# Shaping an antibody against an IS6 family transposase

A lone tryptophan marks the site considered here, a patch of helices, strands and loops on an IS6 family transposase from the Bacillus cereus group. All structures and binding effects below come from computation, not laboratory measurement.

Target: MKYFKGNQFKQNIILIAVGYYCRFSLSYRDVSETLKECGVSVHPTTVIHWVHEYGNLIYQMWKKKDKSTDLLGI

Starting antibody Fv: VH: QVQLQESGPGLVKPSETLSLTCTVSGGLVRFSIWSWIRQPPGKGLEWIGYIDFFETPNYNPSLKSRVTISVDTAKNQFSLNLNSVTAADTAVYYCARIKVIFTESDTGTRTFSVWGQGTPVTVSS VL: DIVMTQSPLSLPVTPGEPASMSCRSSQSLEDDDGDNFLDWYLQKPGQSPQLLIYLASNRASGVSDRFSGSGSGTNFTLKISRVEAEDVGVYYCMQHYDDPPTFGPGTKVDIK

Modelled complex:
Amino acid sequence: MKYFKGNQFKQNIILIAVGYYCRFSLSYRDVSETLKECGVSVHPTTVIHWVHEYGNLIYQMWKKKDKSTDLLGI
Amino acid sequence: QVQLQESGPGLVKPSETLSLTCTVSGGLVRFSIWSWIRQPPGKGLEWIGYIDFFETPNYNPSLKSRVTISVDTAKNQFSLNLNSVTAADTAVYYCARIKVIFTESDTGTRTFSVWGQGTPVTVSS
Amino acid sequence: DIVMTQSPLSLPVTPGEPASMSCRSSQSLEDDDGDNFLDWYLQKPGQSPQLLIYLASNRASGVSDRFSGSGSGTNFTLKISRVEAEDVGVYYCMQHYDDPPTFGPGTKVDIK
Repeated sequence: MKYFKGNQFKQNIILIAVGYYCRFSLSYRDVSETLKECGVSVHPTTVIHWVHEYGNLIYQMWKKKDKSTDLLGI
Repeated sequence: QVQLQESGPGLVKPSETLSLTCTVSGGLVRFSIWSWIRQPPGKGLEWIGYIDFFETPNYNPSLKSRVTISVDTAKNQFSLNLNSVTAADTAVYYCARIKVIFTESDTGTRTFSVWGQGTPVTVSS
Repeated sequence: DIVMTQSPLSLPVTPGEPASMSCRSSQSLEDDDGDNFLDWYLQKPGQSPQLLIYLASNRASGVSDRFSGSGSGTNFTLKISRVEAEDVGVYYCMQHYDDPPTFGPGTKVDIK
């Protein structure tokens, strides 16, 4: 899958952030605060960008029940 | 407020496996990125590897054939195994938490923000 | 691997005076967006390392404004505006532009 450009490290963080937003009805601010507890400092506007850029892709992945959702520990 | 504490034997015989554990308090081991770093006597620091949220490890190529990093969520710990040790593996071993800071340019750091106190390990007969 | 070098390796200082040290990398640490993937750590005697500066110039939380980092590409500087006795220790730069992350050999800061 080439949609997550950059290293796997950043891709995993984006996957978690968008997953929290989409599955748990968290605000962008709530996602940012949740990630802060995980040692990830990110501004809510960056989370907005990730959701807009990657949200549809990740939603399609979840509709197919692929291994990505298992990796979120849900 | 996350705190880290290394534990394990201080003396290991050559050719054996070095096994260390890092106990995490003030946070959950599952939801962070964890690293091991070592410091040979009188020398600088060497990164060993890290393990991410998905328990996917990334190892220093110089050690990759001998190293395993793993997580035990039940004990809230992560661990280092280094096989087939020699005198060159004598060092102080640190566990650390990686902090990722995204700047305005949407790039993230791999910064070691919290360190354990370190545990000395000697490889000797 | 990206090789990191530091100078001087030993830096005697006088309390109240400024101090400066440098770090150099074998490759540019600057990405396409202009961020430099260089951090500075201080290891005080008998202690584990602690983060001072991330991304070349940003002070970590709780770090005195006496510390400042600058530089780009392959050449980086850490400055202490007024040295205090508690600043004694070994200062390491570290790159995390490419894997594996690598550290410099350190600059040992001691009181004269």

Binder residues are labelled HC (heavy chain) or LC (light chain) and numbered sequentially along each; unlabelled residues are the target's. Each mutant is built on, and compared with, the baseline, the best design so far.

## Mutant 1

Problem: Were the binder to carry HC Val100His, Ile101Leu and Arg110Tyr in CDR-H3, how would it fare?

Solution: It is predicted to bind worse. Neither design has a reliable pose, so contacts cannot explain why. The start remains the baseline.

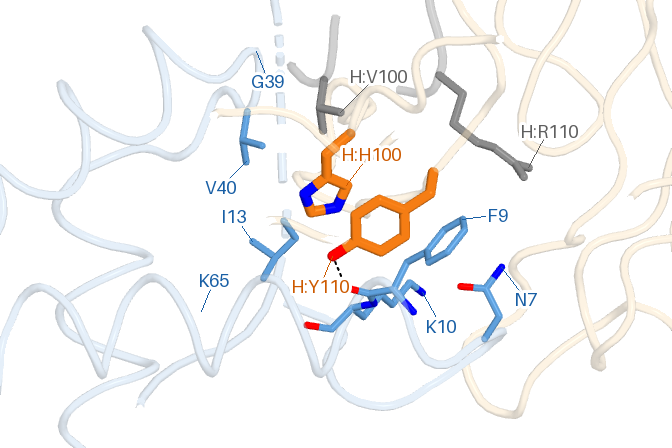
HC Val100His and Arg110Tyr near Phe9, Lys10 and Val40, with old side chains gray, new ones orange and target residues blue. In every panel, a dashed line is a polar contact in that particular model; only those that persist from model to model count as bonds in the text.

## Mutant 2

Problem: Do HC Lys99Glu and Gly108Glu (CDR-H3), with LC Asn58Thr (CDR-L2), help or hurt?

Solution: They help predicted binding and are kept. A defined pose emerges: HC Glu99 hydrogen-bonds to Ser41, HC Glu108 grazes Phe9 and Lys10, and LC Thr58 makes no lasting contact. Added negative charge may suit this lysine-bearing site, though no change is tested alone.

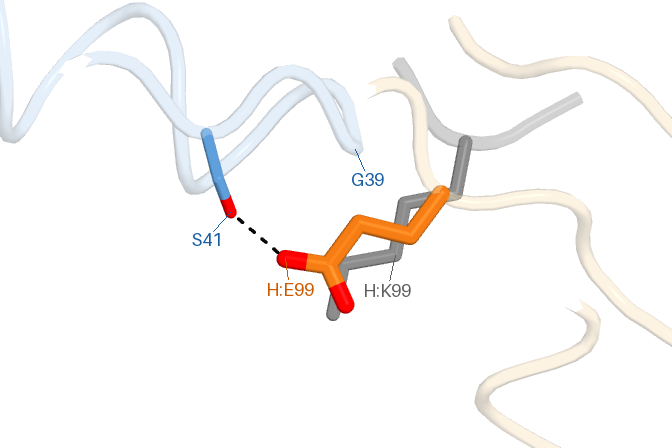
HC Lys99Glu beside Gly39 and Ser41.

## Mutant 3

Problem: Rate HC Phe54Glu (CDR-H2) with HC Ile101Val and Asp106Gly (CDR-H3): helpful, harmful or neutral?

Solution: Harmful, by prediction, and the pose becomes uncertain. In the baseline, HC Phe54 rests against Asn12 and HC Ile101 against Ser41, while HC Asp106 forms a salt bridge with Lys10 and a hydrogen bond with Trp50. Glycine offers neither side-chain bond, a plausible cost.

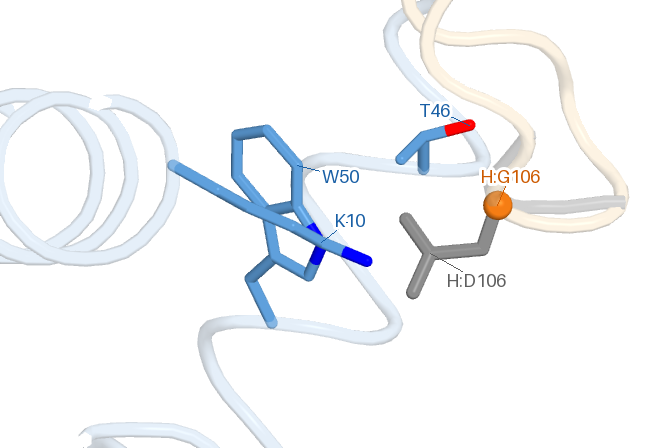
HC Asp106Gly with Lys10, Thr46 and Trp50.

## Mutant 4

Problem: With HC Arg97Asn, Glu99Asp and Glu104Tyr in CDR-H3, would binding get stronger?

Solution: No, it is expected to weaken greatly, with no dependable pose. HC Arg97 originally brushes Glu37 and Gly39, HC Glu99 bonds to Ser41, and HC Glu104 lies against His43. The shorter aspartate may fall short of Ser41, and tyrosine may fit poorly beside His43.

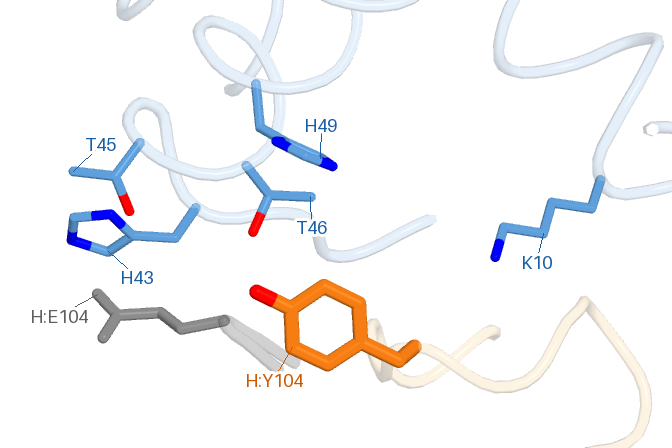
HC Glu104Tyr, overlaid on the earlier pose, near His43, Thr45 and Thr46.

## Mutant 5

Problem: How would HC Phe53Leu (CDR-H2) with LC His96Asn (CDR-L3) compare with the baseline?

Solution: Likely better in modelled binding, and both carry forward. HC Leu53 packs against Phe9 as its predecessor does, and HC Phe54 now reaches Phe9 too. The smaller leucine may make room for its neighbour. LC position 96 has no stable contact either way, but its contribution cannot be excluded.

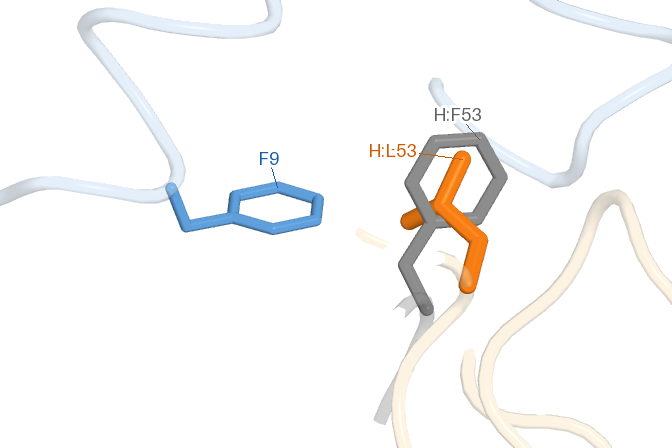
HC Phe53Leu next to Phe9.

## Mutant 6

Problem: Do HC Ile33Leu (CDR-H1), Ile101Val and Phe102Leu (CDR-H3) help or hurt?

Solution: They hurt predicted binding badly, leaving the pose unresolved. In the baseline, HC Ile33 meets Phe9 and HC Ile101 meets Ser41. HC Phe102 nestles among Lys10, Val40, Val42 and Trp50, its backbone bonding to that of Ser41. Leucine probably fills this largely hydrophobic space less fully.

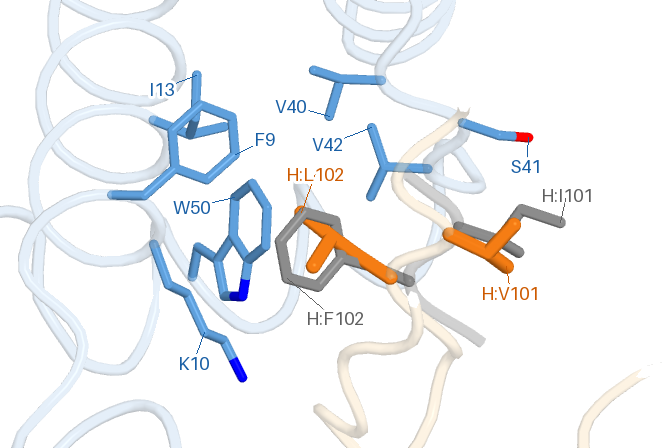
HC Phe102Leu and Ile101Val around Val40, Ser41, Val42 and Trp50.

## Mutant 7

Problem: How do HC Ile33Met (CDR-H1), Ile98His and Phe102Asn (CDR-H3) rate?

Solution: Very harmful in the prediction, with no trustworthy pose. The changes disturb HC Ile33's packing on Phe9, HC Ile98's light touch on Gly39 and HC Phe102's pocket. Small, polar asparagine seems ill suited to valines and tryptophan.

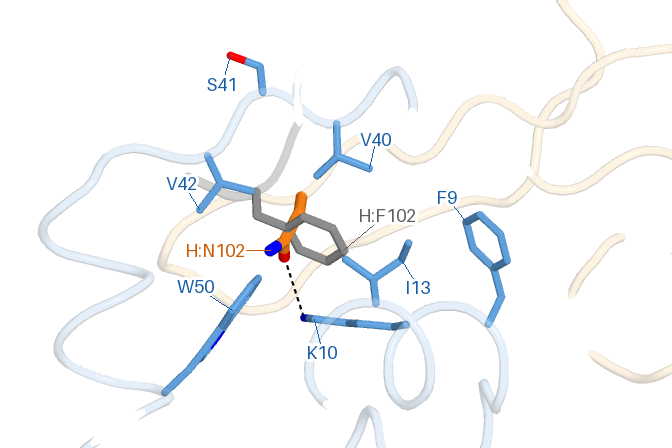
HC Phe102Asn among Lys10, Val40, Val42 and Trp50.

## Mutant 8

Problem: Would HC Val100Trp and Phe102Leu in CDR-H3 strengthen binding?

Solution: No, predicted binding stays about the same, and the baseline stands. HC Leu102 keeps Lys10 and Trp50 but loses Val40 and Val42. HC Trp100 picks up those valines and Lys10 while retaining valine's Phe9 contact, so its large ring apparently compensates. Backbone bonds to Gly39 and Ser41 survive. HC Glu99 gains packing on Gly39, but hydrogen bonds from HC Thr103 to Thr46 and HC Asp106 to Trp50 disappear.

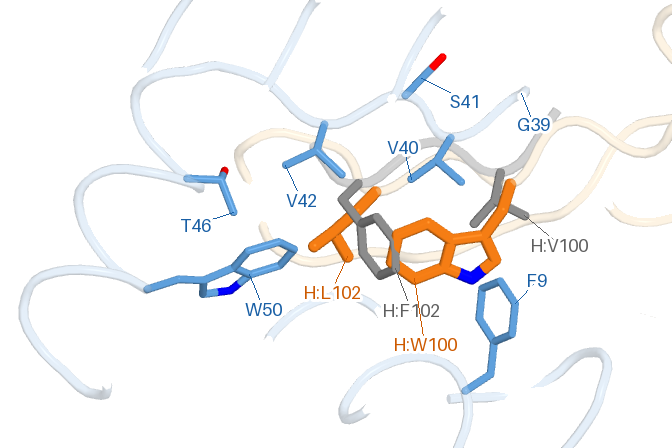
HC Phe102Leu and Val100Trp with Phe9, Val40, Val42 and Trp50.

## Mutant 9

Problem: Were the binder to carry HC Leu53Phe (CDR-H2) and Phe102His (CDR-H3), how would it fare?

Solution: Likely far worse, with no settled pose predicted. The first change restores the bulkier residue beside Phe9. The second puts a smaller, polar ring against Val40, Val42 and Trp50, suggesting that aromaticity alone is insufficient there.

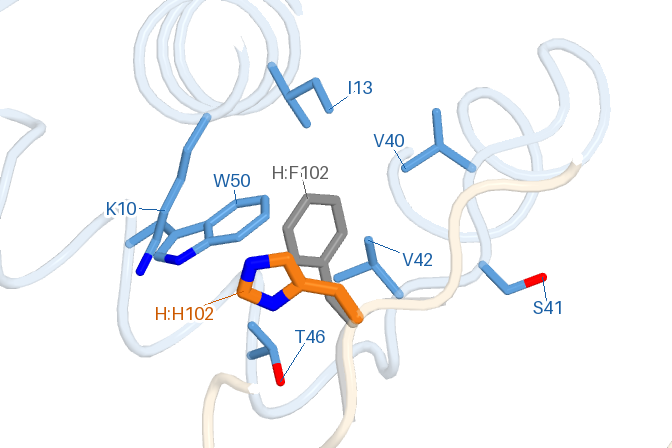
HC Phe102His near Val40, Val42 and Trp50.

## Mutant 10

Problem: Do HC Arg97Asp and Val100Pro in CDR-H3 help or hurt?

Solution: They hurt severely in the model, and the pose is no longer clear. HC Arg97 hydrogen-bonds to the backbone of Glu37, which aspartate might repel. HC Val100 packs on Phe9 and pairs its backbone with Gly39 and Ser41. Proline lacks an amide hydrogen and probably breaks that pairing.

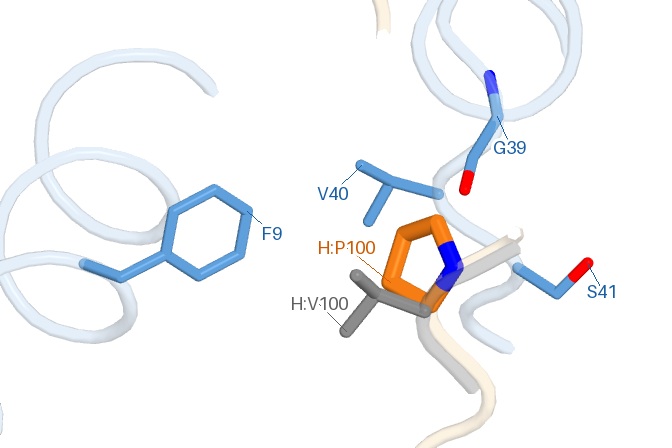
HC Val100Pro, overlaid on the earlier pose, beside Phe9, Gly39 and Ser41.

## Mutant 11

Problem: Rate HC Ile33Ser (CDR-H1), HC Val100Thr (CDR-H3) and LC Tyr97Arg (CDR-L3).

Solution: Predicted to help, they form the new baseline. HC Thr100, shaped like valine, preserves the Phe9 contact and backbone pairing. HC Ser33 only skims Phe9, perhaps freeing space, since HC Asp52 now packs there. HC Phe54 gains Ile13 and HC Glu99 gains Gly39. LC position 97 still lacks steady contact. The improvement comes despite lost hydrogen bonds from HC Ser32 to Cys38, HC Arg97 to Glu37 and HC Thr103 to Thr46.

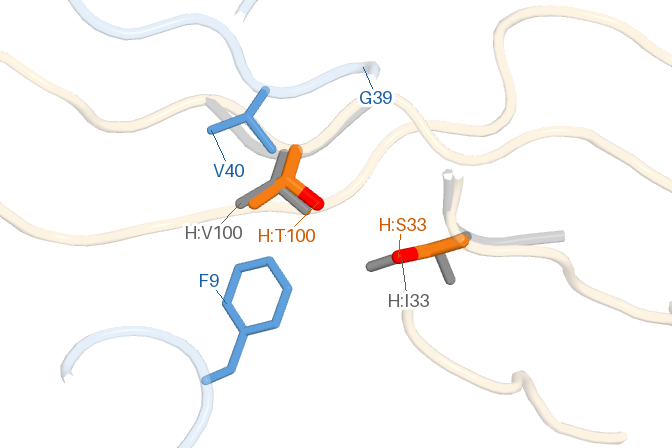
HC Val100Thr and Ile33Ser around Phe9, Gly39 and Val40.

## Mutant 12

Problem: With HC Asp52Glu and Phe54Tyr (CDR-H2), plus HC Arg110Gln (CDR-H3), would binding get stronger?

Solution: No, computed binding weakens sharply and the pose is in doubt. In the baseline, HC Asp52 presses on Phe9, HC Arg110 grazes it, and HC Phe54 lies against Phe9, Asn12, Ile13 and Ile16. An extra methylene and hydroxyl may crowd this mostly nonpolar helix face.

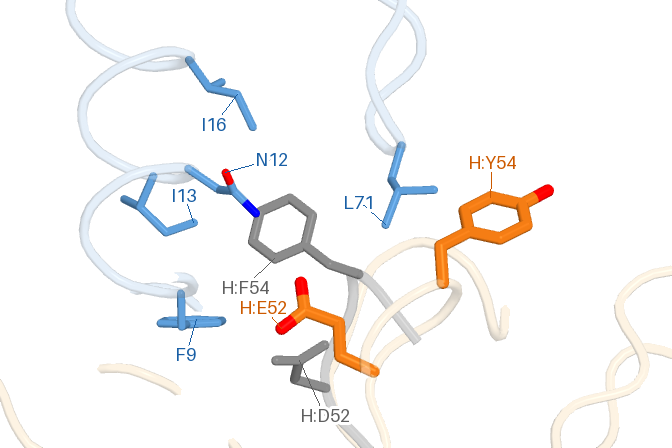
HC Phe54Tyr and Asp52Glu, overlaid on the earlier pose, with Phe9, Asn12, Ile13 and Ile16.

## Mutant 13

Problem: How would HC Ile98Tyr and Phe102Leu in CDR-H3 fare against the baseline?

Solution: Likely much worse in modelled binding, without a reliable pose. HC Ile98 only brushes Gly39, but HC Phe102's contacts now extend to Phe9 and Ile13. Unlike mutant 8, this one has no HC Trp100 to fill what leucine vacates. The bulky tyrosine may also contribute.

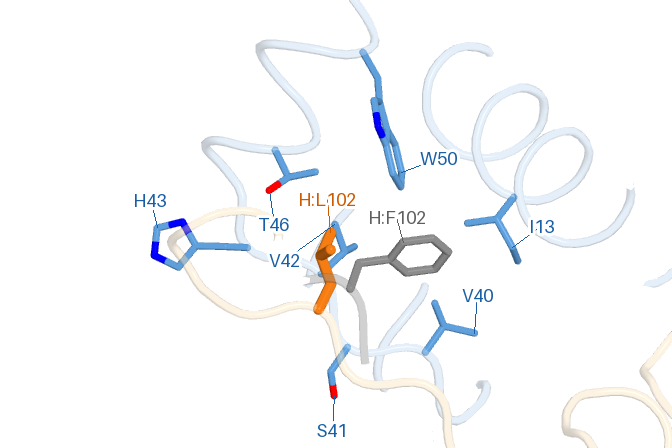
HC Phe102Leu, overlaid on the earlier pose, near Ile13, Val40, Val42 and Trp50.

## Mutant 14

Problem: Do HC Arg30Lys (CDR-H1) and Phe102Pro (CDR-H3) help or hurt?

Solution: They hurt greatly, by prediction, and no clear pose remains. HC Arg30 has only glancing contact with Asp70, Leu72 and Gly73, and lysine keeps its charge. Proline is the likelier cause, removing the pocket-filling ring and endangering the backbone bond to Ser41.

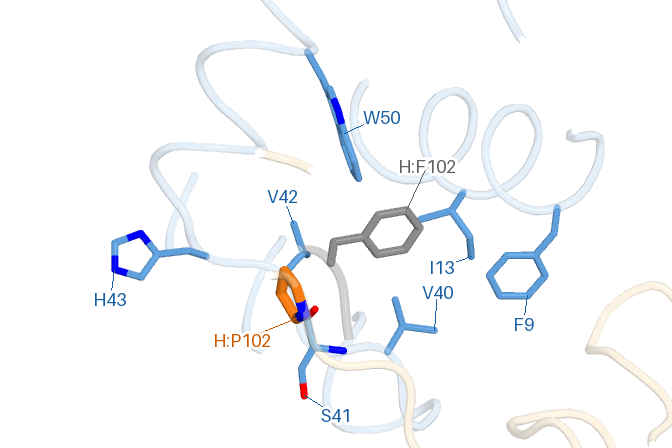
HC Phe102Pro, overlaid on the earlier pose, with Val40, Ser41, Val42 and Trp50.

## Mutant 15

Problem: Rate LC Pro100Leu and Pro101Phe in CDR-L3: helpful, harmful or neutral?

Solution: Helpful for predicted binding, so both are kept. Neither position holds a target contact before or after, suggesting an indirect effect on CDR-H3. HC Phe102 gains a backbone bond with His43, HC Thr103 regains its bond to Thr46, and HC Glu104 packs on His43. Packing fades between HC Glu99 and Gly39, HC Ile101 and Ser41, and HC Phe102 and Ile13.

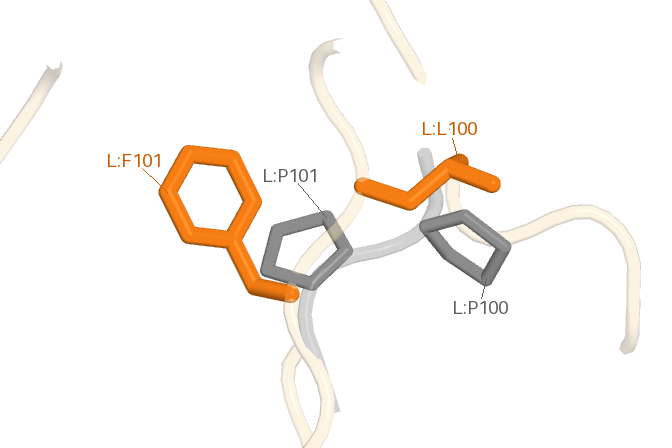
LC Pro100Leu and Pro101Phe, with no target residue near enough to draw.

## Mutant 16

Problem: Would HC Leu53Phe (CDR-H2), with HC Arg97Leu and Thr103Ser (CDR-H3), strengthen binding?

Solution: No, it is expected to weaken greatly. HC Phe53 contacts Cys38 instead of Phe9. HC Leu97 loses the bond to Glu37's backbone, which arginine again makes in this baseline. HC Ser103 retains the backbone bond to Thr46, so the other changes seem more costly.

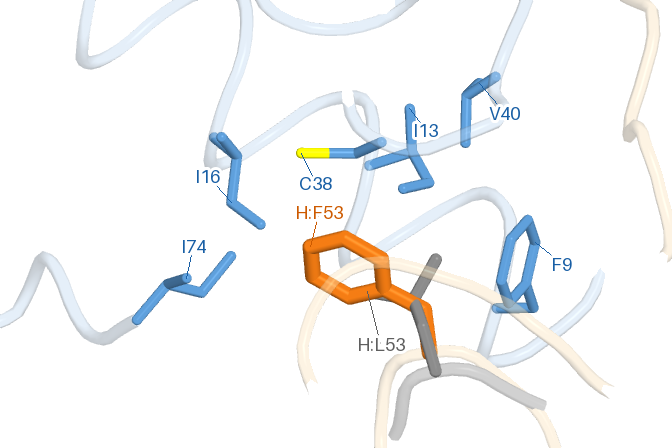
HC Leu53Phe with Phe9 and Cys38.

## What the target wants

Mutant 15 is best overall, with a confidently modelled interface and far better predicted binding than the start. It carries HC Ile33Ser, Phe53Leu, Lys99Glu, Val100Thr and Gly108Glu, and LC Asn58Thr, His96Asn, Tyr97Arg, Pro100Leu and Pro101Phe.

Final design: VH: QVQLQESGPGLVKPSETLSLTCTVSGGLVRFSSWSWIRQPPGKGLEWIGYIDLFETPNYNPSLKSRVTISVDTAKNQFSLNLNSVTAADTAVYYCARIETIFTESDTETRTFSVWGQGTPVTVSS VL: DIVMTQSPLSLPVTPGEPASMSCRSSQSLEDDDGDNFLDWYLQKPGQSPQLLIYLASTRASGVSDRFSGSGSGTNFTLKISRVEAEDVGVYYCMQNRDDLFTFGPGTKVDIK

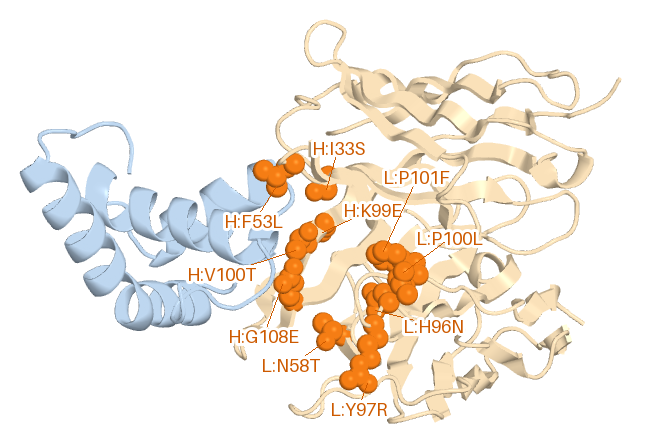
The final complex, target pale blue and binder pale orange, with side chains that differ from the start as orange spheres.

The predictions favor a CDR-H3 backbone paired with Gly39, Ser41 and His43, with HC Phe102 filling the space among Phe9, Lys10, Val40, Val42 and Trp50. They favor HC Asp52, Leu53, Phe54 and Thr100 packed around Phe9, and HC Phe31 against Cys38.

Polar partners complete the modelled interface: HC Glu99 for Lys36 and Ser41, HC Asp106 for Lys10 and Trp50, HC Glu108 for Asn7, and HC Arg97 for Glu37's backbone. HC Thr103 and Glu104 bond to Thr46 through their backbones. The light chain appears to help indirectly.

Because changes come in groups, individual blame is uncertain. Still, the predictions disfavor proline at HC 100 or 102, a smaller or polar HC 102 without compensating bulk, restoring HC Phe53, and giving up HC Arg97 or the acidic side chains facing the target's lysines.